Client: My target is a RanBP2-type domain-containing protein from fabids, possibly just one domain of it.

Its sequence is: MSSRITDDNHWSCEQCTYANVRSATACQMCIRVFTREGNDLVATQKISLAEALSGCTVNLTTLDGRNLTIIVNNVVHPEYEEVVPREGMPLPKDPTKKGNLRIKFNIKFPPRLNADQKSGLKKVLAA

The starting nanobody is: QVQLVESGGGLVQAGGSLRLSCAASGFTIDYGLIRWYRQAPGKEREWVAAIIPSLDYTYYADSVKGRFTISRDNAKNTVYLQMNSLKPEDTAVYYCNVEIEHDDNPPKQYWGQGTQVTVSA

Backbone model:
């Protein structure tokens, strides 16, 4: 990526802070389904706090157009990653081997909770 | 708004070549994930090739490896599919696709209208 950030020619995305060219009508970084970490592909899924605590199902389309459904039964903490073996990029030295698809999570917290919600959460979580 | 327009299809003899174009607007292809699909009559749509321009990465279905090459021209905001050594089995409508995540909505896929490729024996 060769562009430089300037206030006159770019706007910053509120979600990811990427500096977009003035003519872009949507954040160009956010339209990416995958990013890369070495030989791994990385997809970021937005889930609610309820899904993070109680489980979620991830549906995504691989590079080759297959639909994957991944059931996440674990509590999803901020650093949690779900790893799908051999769905990443070919290794440079051995193209018959692939890195992984790593699914990261962006957990959306509710901005407010009413008294009943707070009381229920304290009961369930033993707080 | 996001638009994809395919062109370059036509009738060609087996062993021949065609180059398809996918002209994009509403997003910059350098940051997109662009795929080519095809659909033969009576069959389900199948994936053919993908390009992630920012990662300099291309990936191909086994049935077209070595014969098809996906590429881009960032100045024209266009993705290409060079199809060589064409076979009657390659006869299909070819579609360009991009997947985009809008803010708090699930990712959405956008499709072009398609371009017909017919390979005669």
């Amino acid at each position: 990526m060769s562009s430089r950030i300037t206030d006159d020619n770019h706007w910053s995305c509120e979600q990811c802070t990427y500096a977009n060219v003035r003519s872009a009508t949507a954040c160009q970084m956010c339209i990416r389904v995958f990013t890369r970490e070495g030989n791994d592909l990385v997809a970021t899924q937005k889930i609610s706090l309820a899904e993070a605590l109680s489980g979620c199902t991830v549906n995504l389309t691989t590079l080759d157009g297959r639909n994957l459904t991944i059931i996440v039964n674990n509590v999803v903490h901020p650093e949690y990653e779900e790893v799908v073996p051999r769905e990443g990029m070919p290794l440079p030295k051995d193209p018959t081997k692939k890195g992984n698809l790593r699914i990261k999570f962006n957990i959306k917290f509710p901005p407010r909770l009413n008294a009943d919600q707070k009381s229920g959460l304290k009961k369930v979580l033993a707080a | 708004q996001v638009q994809l327009v395919e062109s370059g299809g036509g009738l060609v003899q087996a062993g021949g070549s065609l180059r398809l174009s996918c002209a994009a607007s509403g997003f910059t292809i350098d940051y997109g994930l662009i795929r080519w699909y095809r659909q033969a009559p009576g069959k389900e749509r199948e994936w053919v090739a993908a390009i992630i321009p920012s990662l300099d990465y291309t990936y191909y279905a086994d049935s077209v490896k070595g014969r098809f090459t996906i590429s881009r021209d960032n100045a024209k905001n266009t993705v290409y599919l060079q199809m060589n050594s064409l076979k009657p089995e390659d006869t299909a409508v070819y579609y360009c696709n991009v997947e985009i995540e809008h803010d708090d909505n699930p990712p959405k896929q956008y499709w072009g209208q398609g371009t017909q490729v017919t390979v005669s024996a």

Where is the site?

Consultant: It spans target Gln28 to Arg36 and Thr61 to Gly65, along with Thr44, Lys46, Met89, Pro90 and Lys98. Numbering is sequential along each chain. All structures and outcomes here are computed, not measured.

Client: I'll call the running best the template. What does trial 1, Y31Q and R35N, do?

Consultant: Binder Tyr31 lies against target Gln28 and Arg32, while Arg35, also in CDR1, hydrogen-bonds to the target backbone from Thr61 to Leu63. Predicted affinity is about level, and the template stays. Gln31 grazes target Arg32 and Asn35 has no stable partner, but the nanobody docks differently, which may offset those losses.

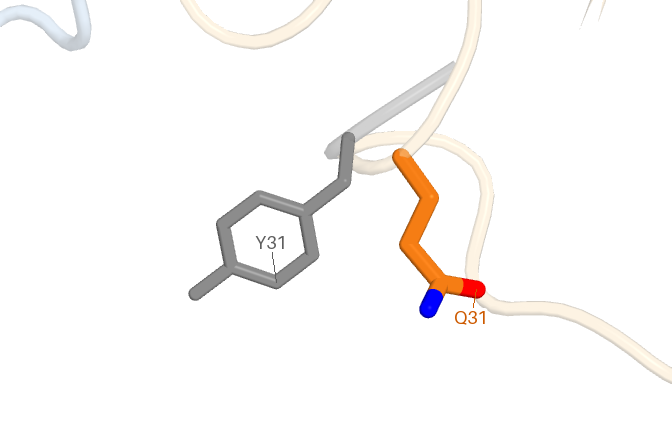
Y31Q with the old binder overlaid on the new pose, old side chain gray and new orange; target residues, blue elsewhere, are too distant to draw. Only one of the repeated predictions is pictured each time, with dashes for its possible hydrogen bonds; a bond that most other predictions lack is treated as absent in the text.

Client: Trial 2 combines R35N, Y59G and E101L.

Consultant: Besides Arg35, this replaces CDR2's Tyr59, which touches target Asp64 and hydrogen-bonds to Lys98, and CDR3's Glu101, which only skims the target. Predicted affinity falls sharply. No reliable docking emerges, perhaps because two hydrogen-bonding side chains go at once.

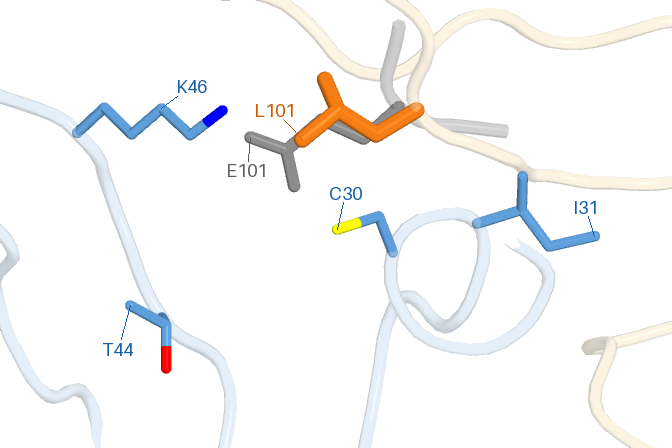
E101L overlaid on the earlier pose, with target Cys30, Ile31, Thr44 and Lys46.

Client: And trial 3, Y57E, I100R and D103E?

Consultant: Binder Tyr57 rests on target Leu63, Met89 and Pro90, binder Ile100 on target Ile31, and the backbone of binder Asp103 bonds to target Lys46. This is a far poorer predicted binder, with no dependable pose. Putting charges against hydrophobic surfaces is a likely cost.

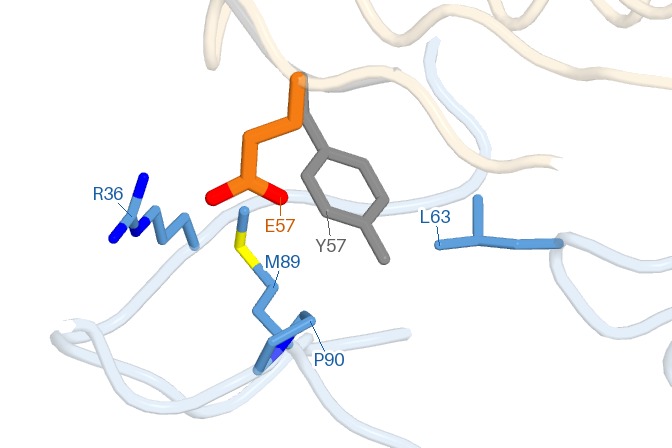
Y57E overlaid on the earlier pose, with target Arg36, Leu63, Met89 and Pro90.

Client: Trial 4 makes D103S and D104Y in CDR3.

Consultant: Asp103 has that backbone bond, and Asp104 brushes target Lys46 and Lys108. Predicted affinity rises, making this the template. In a shifted pose, Ser103 sits against target Lys46, Tyr104 grazes target Gln45, and binder Asn105 bonds to the backbone of target Thr57 and Asn59. The benefit may come from resettling the loop.

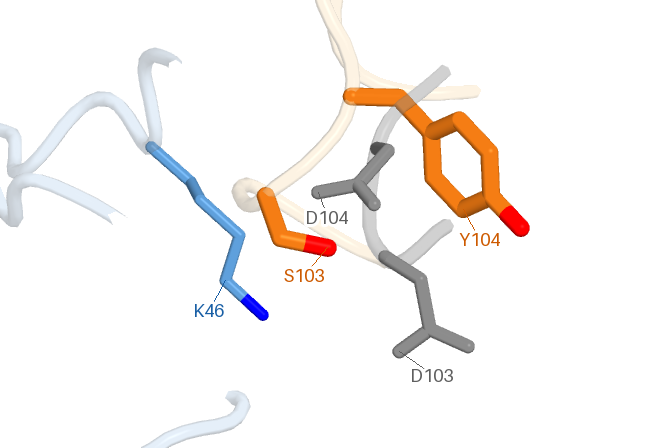
D103S and D104Y with target Lys46, the old binder overlaid on the new pose.

Client: What about trial 5, L55I and E101K?

Consultant: CDR2's Leu55 contacts target Thr35 and Arg36, while binder Glu101 now lacks a steady partner. The variant is a better predicted binder and becomes the template. The pose shifts again, dropping the Asn105 bonds. Ile55 keeps target Arg36. Lys101 lies along target Ile31, Arg32 and Val33, pairs backbones with Ile31 and bonds to the backbone of Thr44. Lysine's long hydrocarbon stem and hydrogen-donating tip plausibly suit this spot, though neither mutation is tested alone.

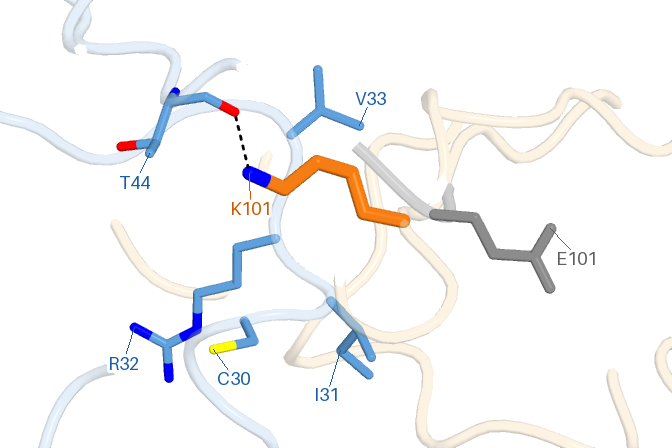
E101K with target Cys30, Ile31, Arg32, Val33 and Thr44.

Client: Trial 6 has Y31W, Y57T and Y104Q.

Consultant: These tyrosines cover three target patches: Gln28, Ile31 and Arg32 for Tyr31; Leu63, Met89 and Pro90 for Tyr57; Gln15, Cys30 and Lys46 for Tyr104. The result is far inferior by the score, and its placement is uncertain. Threonine may be too short to replace a ring, and tryptophan too bulky.

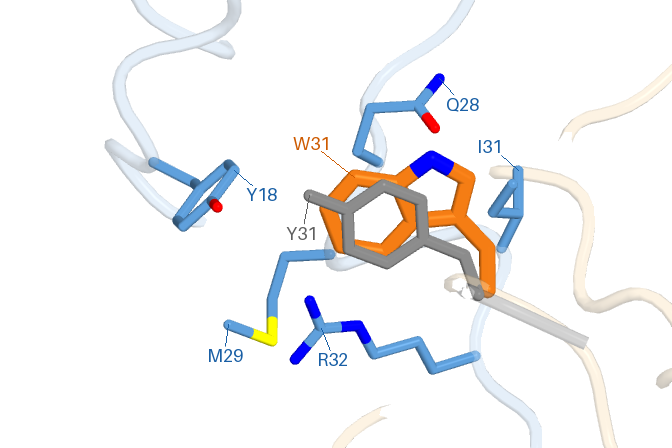
Y31W overlaid on the earlier pose, with target Tyr18, Gln28, Ile31 and Arg32.

Client: How do R35G and P107L fare in trial 7?

Consultant: Binder Arg35 holds the target backbone around Thr62, and CDR3's Pro107 meets target Val33. Predicted affinity falls steeply, without a trustworthy pose. Glycine cannot supply arginine's side-chain hydrogen bonds, and losing proline may loosen the loop.

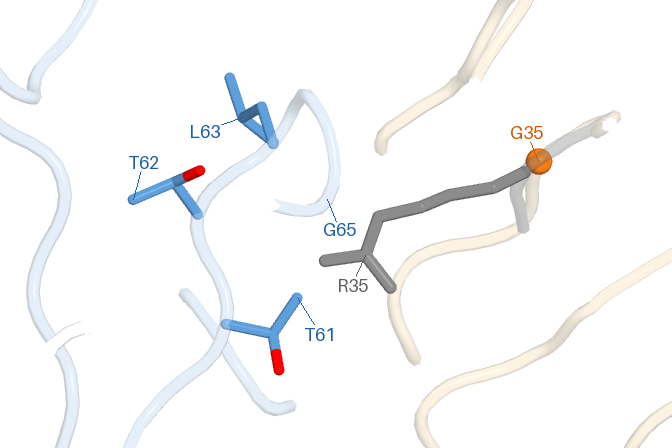
R35G overlaid on the earlier pose, with target Thr61, Thr62, Leu63 and Gly65.

Client: Trial 8 pairs Y31W with E99S.

Consultant: Binder Tyr31 covers target Gln28, Ile31 and Arg32, and CDR3's Glu99 leans on target Val33. It is a much poorer predicted binder. Trp31 retains only target Ile31, and Ser99 hardly reaches target Val33. Either loss could be responsible.

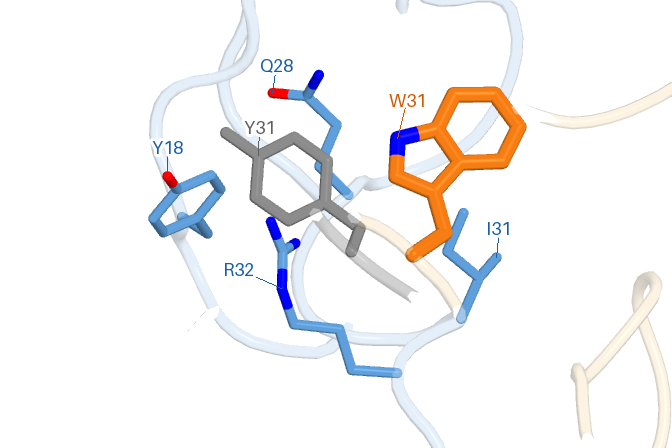
Y31W with target Tyr18, Gln28, Ile31 and Arg32.

Client: And trial 9, Y31R, I55R and S103L?

Consultant: Tyr31 has those same partners, binder Ile55 contacts target Arg36, and binder Ser103 skims target Cys30 and Ile31. By the score this is far inferior, with no convincing docking. Each new arginine would face a target arginine, so repulsion is plausible.

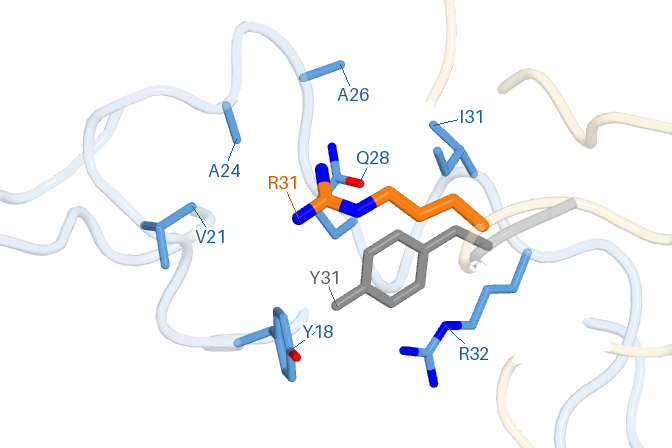
Y31R overlaid on the earlier pose, with target Tyr18, Gln28, Ile31 and Arg32.

Client: Trial 10 brings R35H and E99I.

Consultant: Binder Arg35 bonds to the target backbone, and binder Glu99 touches target Val33. Predicted affinity falls a long way. His35 only brushes that backbone stretch, Ile99 meets target Thr61 instead, and binder Leu33 loses target Phe34 and Leu63. Histidine probably lacks arginine's reach, and contacts gained elsewhere appear not to compensate.

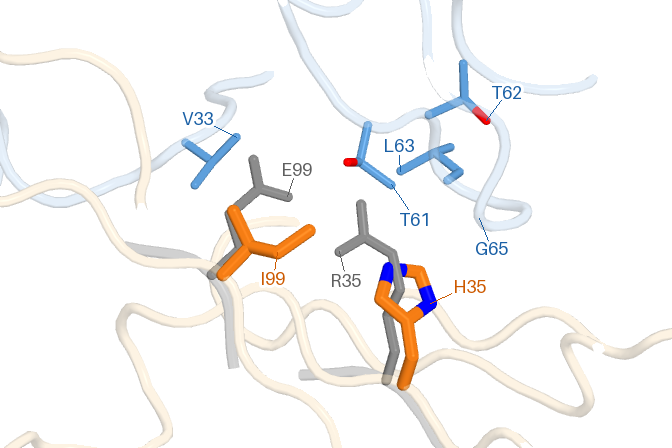
R35H and E99I with target Val33, Thr61, Thr62, Leu63 and Gly65.

Client: What happens with I55G and S103P in trial 11?

Consultant: Binder Ile55 rests on target Arg36, while binder Ser103 lightly touches target Cys30 and Ile31. The variant is a poorer predicted binder. Pro103 makes a backbone bond to target Lys46, but Gly55 holds nothing, and binder Tyr104 stops packing against target Gln15 and Lys46. The lost packing may outweigh the new bond.

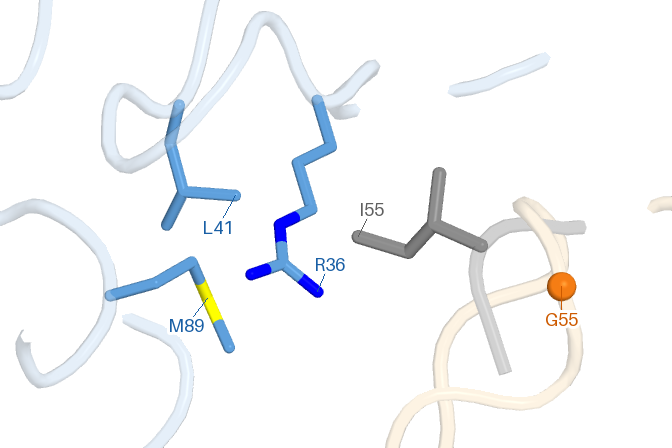
I55G with target Arg36, Leu41 and Met89.

Client: Trial 12 is Y31F with Y104M.

Consultant: Binder Tyr31 covers target Gln28, Ile31 and Arg32; binder Tyr104 bonds to target Gln15 and touches Cys30 and Lys46. Predicted affinity is essentially unchanged, so the template stays. Phe31 keeps target Gln28 and Ile31, and Met104 makes no lasting contact. Tyr104 seems dispensable, although a new bond from binder Asn105 to the target's Lys46 backbone may compensate.

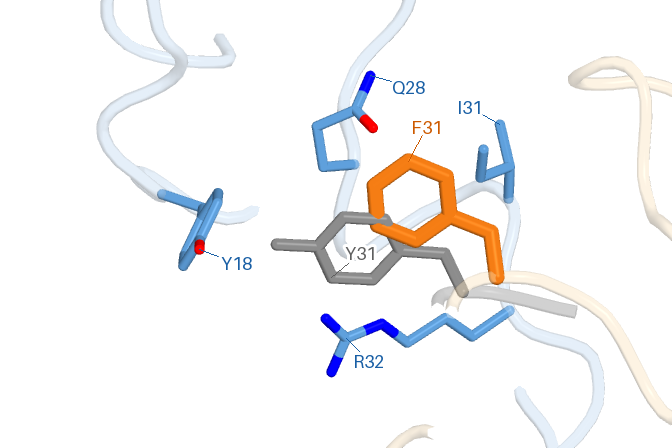
Y31F with target Tyr18, Gln28, Ile31 and Arg32.

Client: And Y31K with Y104W, in trial 13?

Consultant: The same tyrosines leave the same target patches. By the score it is roughly a tie, and neither mutation is kept. Lys31 touches only target Ile31, while Trp104 covers target Gln15, Cys30, Lys46 and Asn106. Binder Lys101 loses its backbone pairing, so gains and losses may cancel.

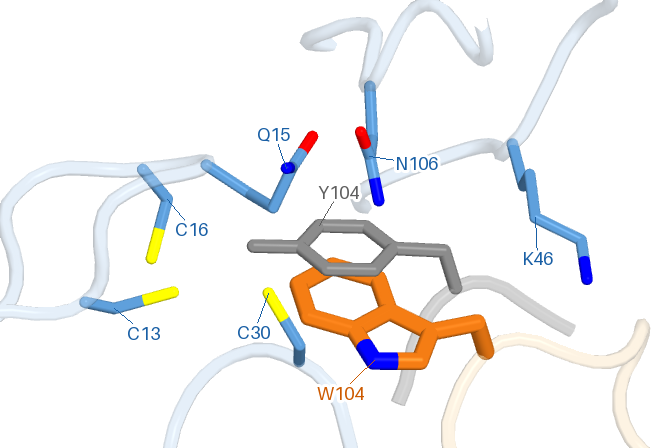
Y104W with target Gln15, Cys30, Lys46 and Asn106.

Client: Trial 14 uses Y57W and Y104R.

Consultant: Binder Tyr57 sits on target Leu63, Met89 and Pro90, and binder Tyr104 on the target's Gln15 patch. Predicted affinity falls. Trp57 loses target Leu63, and Arg104 finds no stable partner. Since trial 12 tolerates lost contacts at 104, the larger ring or the added charge near target Lys46 is a likelier cause.

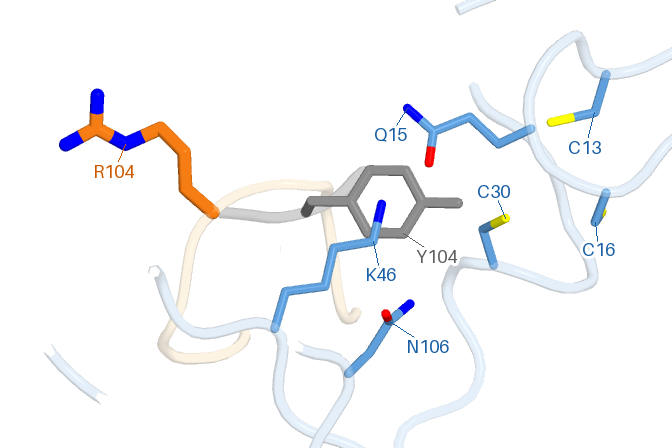
Y104R with target Gln15, Cys30, Lys46 and Asn106.

Client: What of trial 15, Y31F and L33Q?

Consultant: Binder Tyr31 covers the target's Gln28 patch, and CDR1's Leu33 nestles against target Val33, Phe34 and Leu63. This is a far poorer predicted binder that cannot be placed reliably. Y31F is tolerated in trial 12, so suspicion falls on polar glutamine among hydrophobic neighbours.

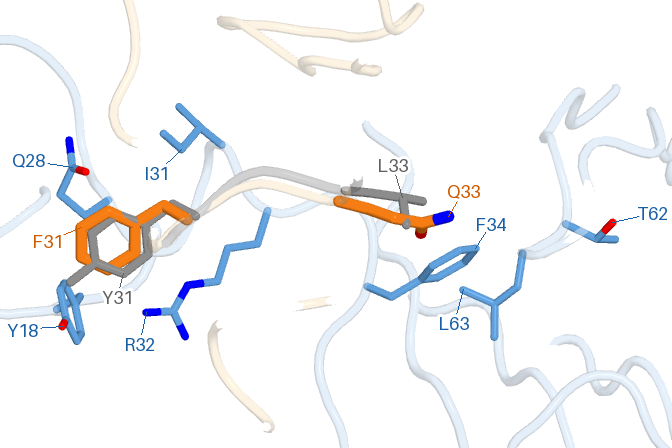
Y31F and L33Q overlaid on the earlier pose, with target Gln28, Ile31, Arg32, Phe34 and Leu63.

Client: Trial 16 combines Y31S, Y57F and N105G.

Consultant: Binder Tyr31 contacts target Gln28, Ile31 and Arg32, binder Tyr57 the target's Met89 patch, and binder Asn105 just reaches target Lys46. The variant is superior by the score and becomes the template. Ser31 keeps tyrosine's partners and adds hydrogen bonds to target Arg32 and the Gln28 backbone. Phe57 holds its patch, and Gly105 has no steady contact. Binder Asp30 gains a salt bridge to target Arg32, perhaps because the small serine lets CDR1 settle closer.

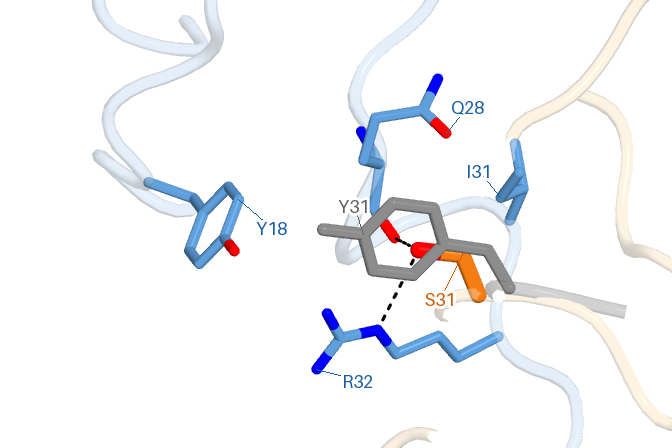
Y31S with target Tyr18, Gln28, Ile31 and Arg32.

Client: Trial 17 makes S31Y and F57Y.

Consultant: Binder Ser31 bonds to target Gln28 and Arg32, and binder Phe57 lies on target Leu63, Met89 and Pro90. Predicted affinity falls. Both tyrosines keep the packing partners, but serine's hydrogen bonds vanish and binder Ile100 loses target Ile31. With Gly105 still present, this suggests Ser31, Phe57 or both contribute to the previous gain.

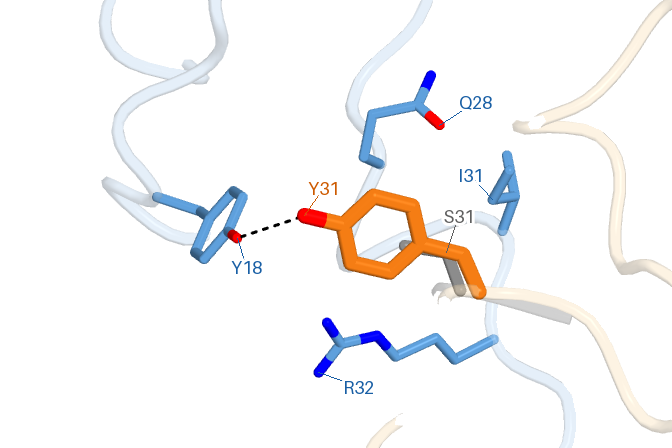
S31Y with target Tyr18, Gln28, Ile31 and Arg32.

Client: And trial 18, T28D, F57Y and E99L?

Consultant: CDR1's Thr28 bonds to target Gln28, binder Phe57 covers the target's Met89 patch, and binder Glu99 meets target Val33. The variant is far inferior by the score. With no credible pose, contacts cannot explain why.

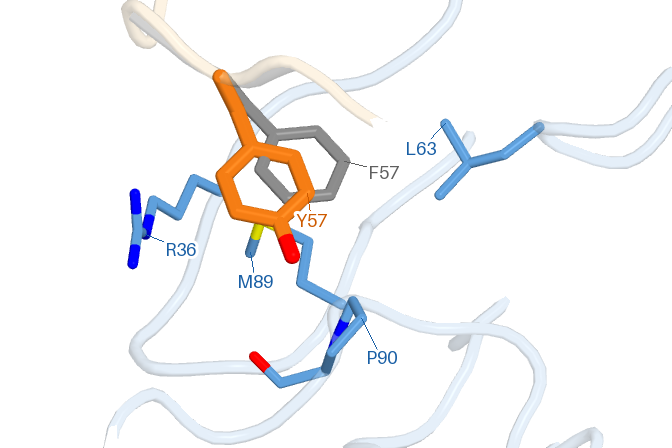
F57Y overlaid on the earlier pose, with target Arg36, Leu63, Met89 and Pro90.

Client: Which design is best overall?

Consultant: Trial 16's, carrying Y31S, L55I, Y57F, E101K, D103S, D104Y and N105G. It is a far better predicted binder than the start, with a confidently modelled interface.

Its sequence is: QVQLVESGGGLVQAGGSLRLSCAASGFTIDSGLIRWYRQAPGKEREWVAAIIPSIDFTYYADSVKGRFTISRDNAKNTVYLQMNSLKPEDTAVYYCNVEIKHSYGPPKQYWGQGTQVTVSA

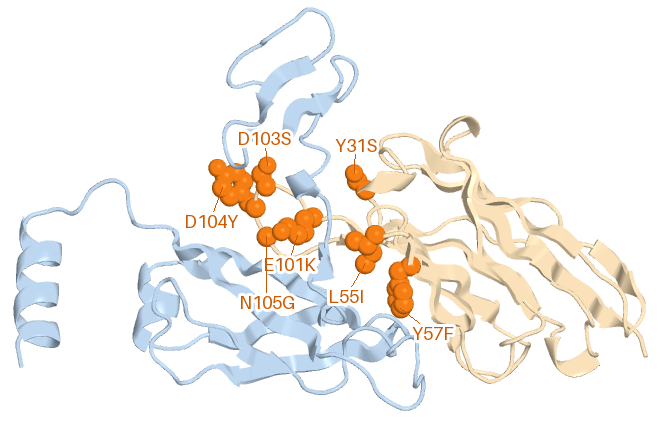
The final complex, target pale blue and binder pale orange, with side chains that differ from the start as orange spheres.

Client: So what does this target want from a binder?

Consultant: Mutations come in groups here, so single-position preferences are inferences. The predictions favor a hydrophobic centre: binder Leu33, Ile52 and Phe57 against target Val33, Phe34, Leu63, Met89 and Pro90, flanked by binder Ile55 on target Arg36 and binder Ile100 on target Ile31.

Around it, they favor long hydrogen-bond donors that reach the target's backbone, namely binder Arg35 and Lys101, plus binder Tyr59 bonding to target Lys98. Near target Arg32, they favor the binder's small polar Ser31 beside acidic Asp30. Binder position 104 is more forgiving.

They disfavor polar or charged replacements at the hydrophobic positions, glycine at 55 and tryptophan at 31. Every variant replacing binder Glu99 has much lower predicted affinity, as does every one replacing Arg35 except the one that docks differently, so the predictions favor keeping both.